The target is a ThiS family protein from unclassified Candidatus Bathyarchaeota.

Target sequence: MTAYVKVLLHAAFREIAGEREILEEVGSGSTLKDILGRLGKRYGKDFNEIIDSETGEISSEVLVMVNGKSVRRTDIELRDKDTLMITVPVGGG

Starting nanobody, numbered sequentially along the chain: EVQLVESGGGLVQAGGSLRLSCVASGIPSIGLYMAWYRQPPGNERDWVATIFGSATEYADSVKGRFTVSRDNAKNTLYLQMNSLEPEDTATYYCWDRRRRIWGQGTLVTVSS

All structures and binding effects here come from computation rather than measurement.

## Design 1: Position 31

What does G31→N do in the nanobody's CDR1?

Result: It is predicted to diminish binding. G31 only grazes target E61, and the mutant has no reliable modelled pose, so contacts cannot explain the loss. The starting design remains the incumbent.

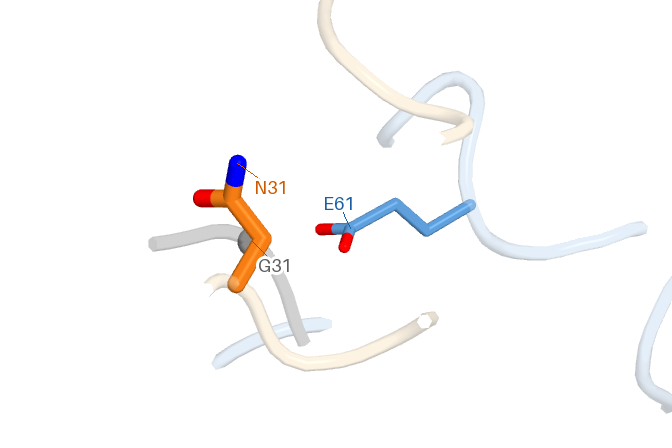
G31→N near target E61, with the old side chain gray, the new one orange and target residues blue. Throughout, dashed lines are the polar contacts of just the one model drawn; the text counts only contacts that most of the models share.

## Design 2: Position 33

How does Y33→H fare, also in CDR1?

Result: Predicted binding falls sharply. Y33 rests against target E61 and V88 and hydrogen-bonds to the backbone of target G91. Histidine yields no dependable pose and may be too polar here. Tyrosine stays.

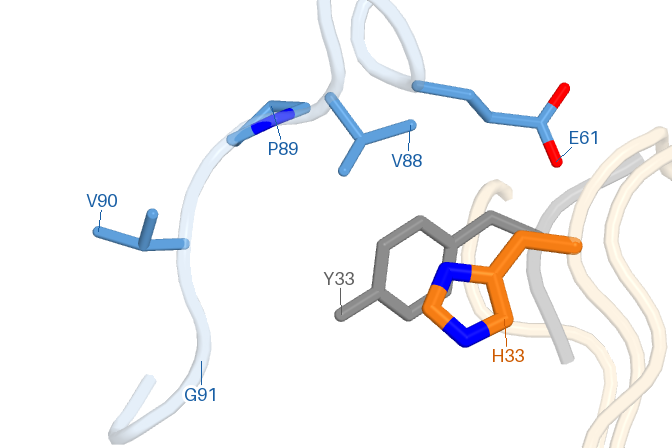
Y33→H with target E61, V88 and G91.

## Design 3: Position 52

What happens with F52→T in CDR2?

Result: The mutation is predicted to diminish binding and is dropped. F52 lies against target E61 and a hydrophobic patch of A12, F13, V62 and V88. Threonine, which cannot be placed with confidence, probably covers that patch poorly.

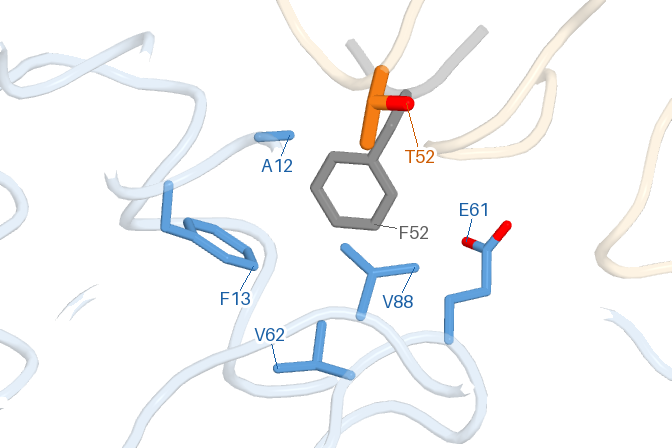
F52→T with target A12, F13, V62 and V88.

## Design 4: Position 97

And R97→T, in CDR3?

Result: Binding is predicted to weaken, so arginine stays. R97 hydrogen-bonds to the backbone of target S60 and leans on P89. The mutant's pose is uncertain, but threonine may lack the reach for those contacts.

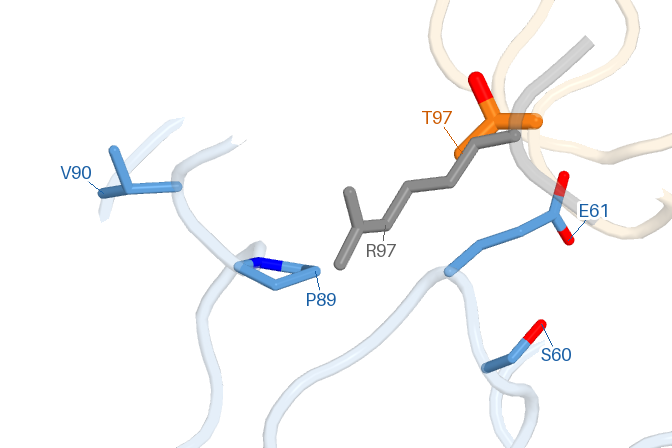
R97→T with target S60 and P89.

## Design 5: Position 32

What is the effect of L32→Y in CDR1?

Result: It is predicted to boost binding and becomes the incumbent. Tyrosine keeps leucine's contact with target E49 and backbone hydrogen bond to E61. It also packs against and hydrogen-bonds to target D46, whose carboxylate is a natural partner for a hydroxyl. Elsewhere, nanobody A55 picks up target I16, and framework W47 shifts from target G92 to V90.

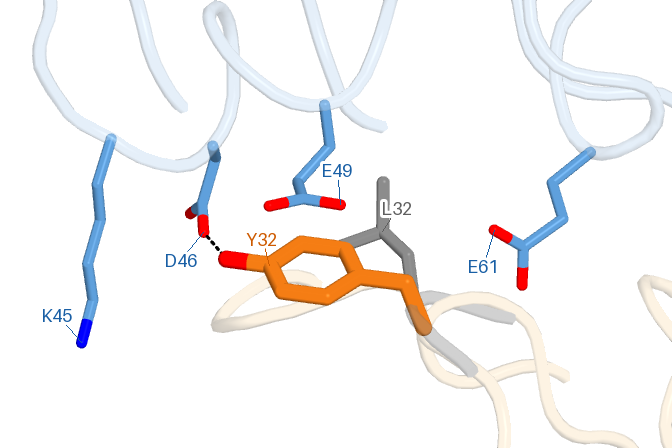
L32→Y with target D46, E49 and E61.

## Design 6: Position 52

How does F52→V compare with the new incumbent?

Result: Predicted binding declines, and F52 stays. Valine still touches target A12 and V88 but misses F13 and V62, while nanobody S54 loses its hydrogen bonds to target D46. Covering only part of the patch seems to unsettle the loop.

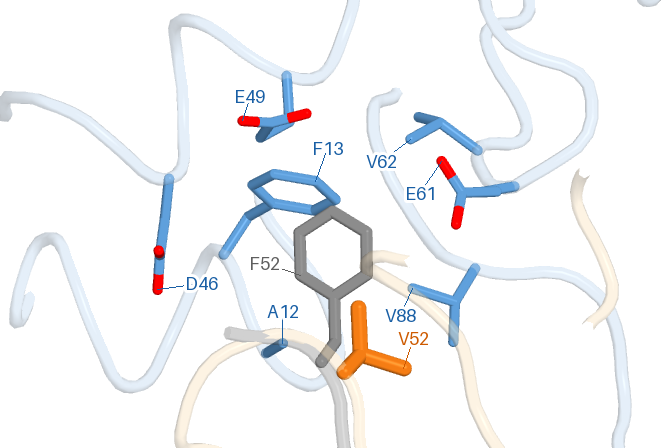
F52→V with target A12, F13, V62 and V88.

## Design 7: Position 52

What about F52→L?

Result: A steep drop in binding is predicted, with no trustworthy pose. Leucine is hydrophobic but lacks the flat ring that meets target F13 and its neighbors, which suggests that shape matters. The incumbent stands.

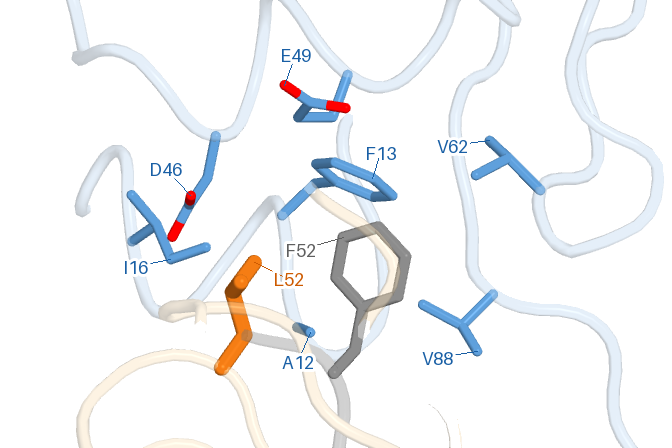
F52→L with target A12, F13, V62 and V88.

## Design 8: Position 33

What follows from Y33→L in CDR1?

Result: This mutation is predicted to boost binding and joins Y32 in the incumbent. Leucine gives up tyrosine's hydrogen bond, by now to the backbone of target P89. It retains the backbone bond to target E61 and the packing against E61, V88 and P89, and adds V90. Nonpolar fit appears to count for more here than the hydroxyl.

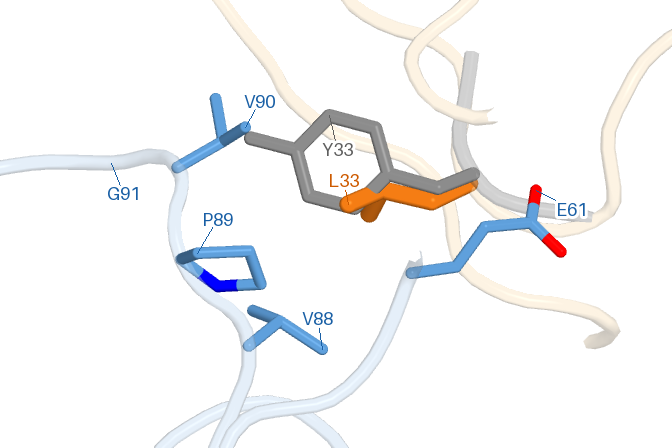
Y33→L with target E61, V88, P89 and V90.

## Design 9: Position 33

How does the isomer swap L33→I turn out?

Result: It is predicted to diminish binding greatly, so leucine remains. No convincing pose emerges. Isoleucine branches closer to the backbone, which might spoil the fit against target V88 or the backbone bond to E61.

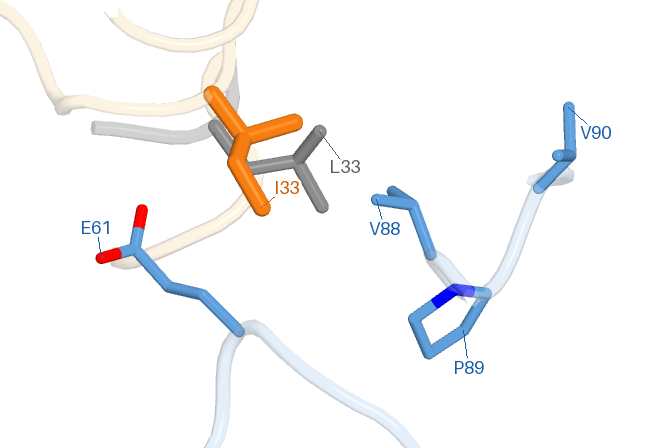
L33→I with target E61, V88, P89 and V90.

## Design 10: Position 52

What does F52→I do in CDR2?

Result: Modelled binding is much weaker, and the mutation is discarded. The incumbent's ring touches target D46 and E49 as well as the hydrophobic patch, whereas isoleucine produces no reliable pose. The ring again seems important, though contacts do not explain why leucine and isoleucine cost more than smaller residues.

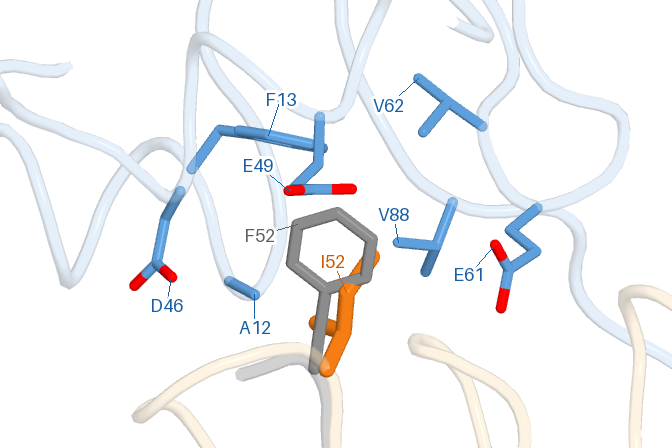
F52→I with target A12, F13, V62 and V88.

## Design 11: Position 57

Where does E57→L, in CDR2, take the design?

Result: It is predicted to boost binding substantially, making a new incumbent. Glutamate hardly reaches target A11, while leucine settles against both A11 and A12. Trading a charge for a hydrophobic group beside these alanines plausibly outweighs two lost contacts, nanobody L33 with target P89 and nanobody F52 with target D46.

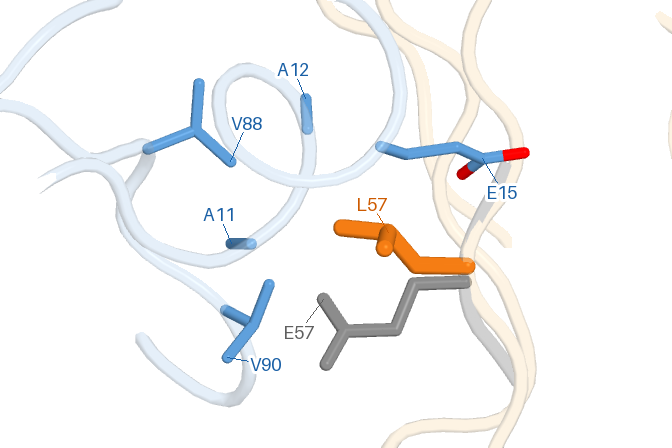
E57→L with target A11 and A12.

## Design 12: Position 53

What comes of G53→V in CDR2?

Result: Predicted binding drops heavily, and glycine stays. G53 just brushes target D46, whereas valine presses against K45, D46 and E49. Meanwhile, nanobody Y32 loses its hold on target D46, and R97 its bond to target S60. The added bulk seems to displace more useful interactions.

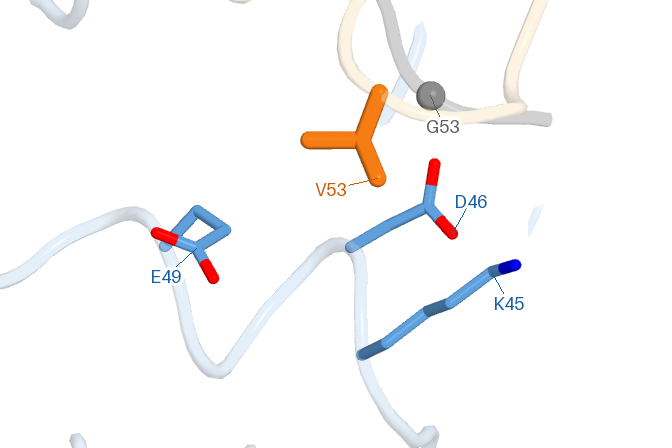
G53→V with target K45, D46 and E49.

## Design 13: Position 32

How does Y32→I perform in CDR1?

Result: The change is predicted to diminish binding and is set aside. Isoleucine touches target E49 and E61 and keeps the backbone bond to E61, but loses all contact with D46, the likely source of tyrosine's advantage.

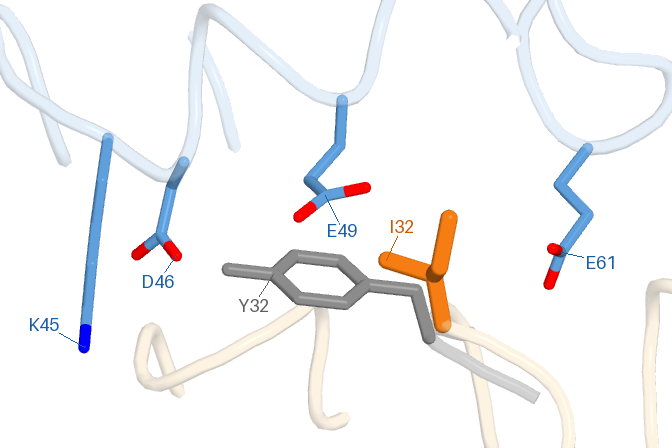
Y32→I with target D46, E49 and E61.

## Design 14: Position 32

What if only the hydroxyl goes, with Y32→F?

Result: Binding is again predicted to fall, so Y32 is retained. Phenylalanine preserves the packing against target D46 and E49 and the backbone bond to E61. Only the hydrogen bond to D46 disappears, good evidence that the hydroxyl contributes in the model.

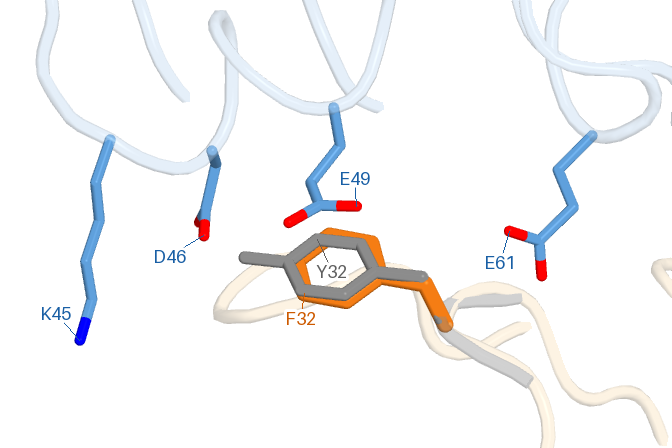
Y32→F with target D46, E49 and E61.

## Design 15: Position 55

And adding a hydroxyl in CDR2, with A55→S?

Result: This is predicted to diminish binding severely, and alanine stays. Serine keeps alanine's contacts with target A12 and I16 and even gains a hydrogen bond to E15. Contacts alone do not explain the drop, though burying a polar group against nonpolar residues may cost more than the bond returns.

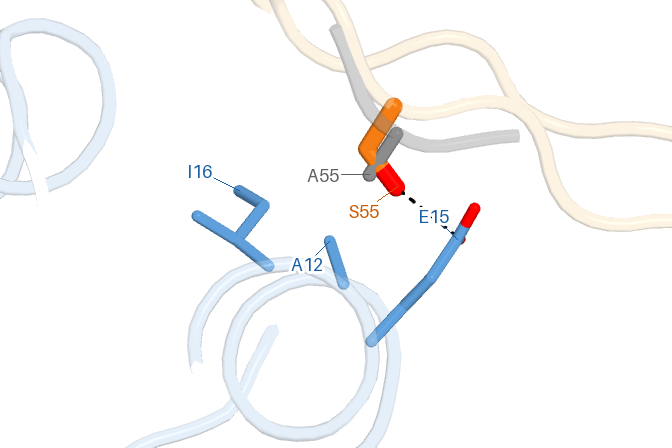
A55→S with target A12, E15 and I16.

## Design 16: Position 53

What is the outcome of G53→S in CDR2?

Result: A large loss of binding is predicted, leaving the incumbent unchanged. Serine hydrogen-bonds to target D46, but nanobody Y32 lets go of D46 and bonds to target E49 instead. Both valine and serine break that pairing, suggesting that there is little room for a side chain here.

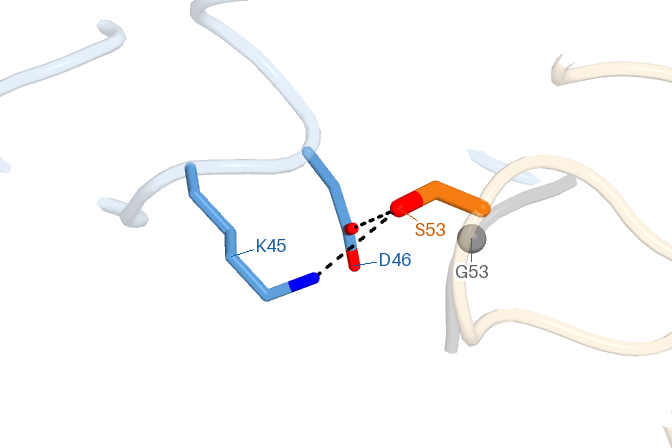
G53→S with target K45 and D46.

## What the target wants

The best design is design 11, which carries L32→Y, Y33→L and E57→L. It is predicted to bind far better than the starting nanobody, with a confidently modelled interface.

Final sequence: EVQLVESGGGLVQAGGSLRLSCVASGIPSIGYLMAWYRQPPGNERDWVATIFGSATLYADSVKGRFTVSRDNAKNTLYLQMNSLEPEDTATYYCWDRRRRIWGQGTLVTVSS

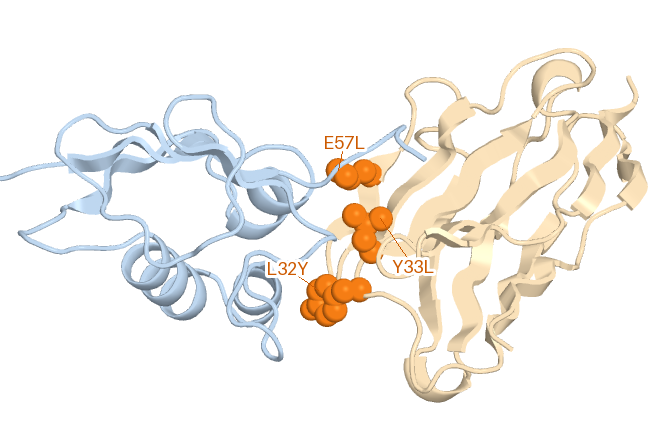
The final complex, with the target pale blue, the nanobody pale orange and the mutated side chains as orange spheres.

The predictions favor well-fitted hydrophobic side chains over the target's nonpolar surface. Nanobody position 52 prefers phenylalanine against target A12, F13, V62 and V88. Position 33 prefers leucine against target V88 and E61, position 57 leucine beside target A11 and A12, and position 55 alanine against target A12 and I16.

Around that core, the model favors specific polar contacts. Tyrosine at nanobody position 32 bonds to target D46, and arginine at 97 reaches the backbone of target S60. Several positions that were never mutated also take part: S54 bonds to target D46, R98 forms a salt bridge with target E61, and framework Y37 and W47 meet the target's tail between V90 and G92.

On the nanobody, the predictions argue against replacing the ring at 52 with an aliphatic or small polar residue, and against histidine or isoleucine at 33, serine at 55 and glutamate at 57. They favor keeping glycine at 53 and, on the evidence of one substitution, at 31. An extra hydrogen bond is no guarantee of better predicted binding, especially when it crowds out an existing one or puts a polar group on a nonpolar surface.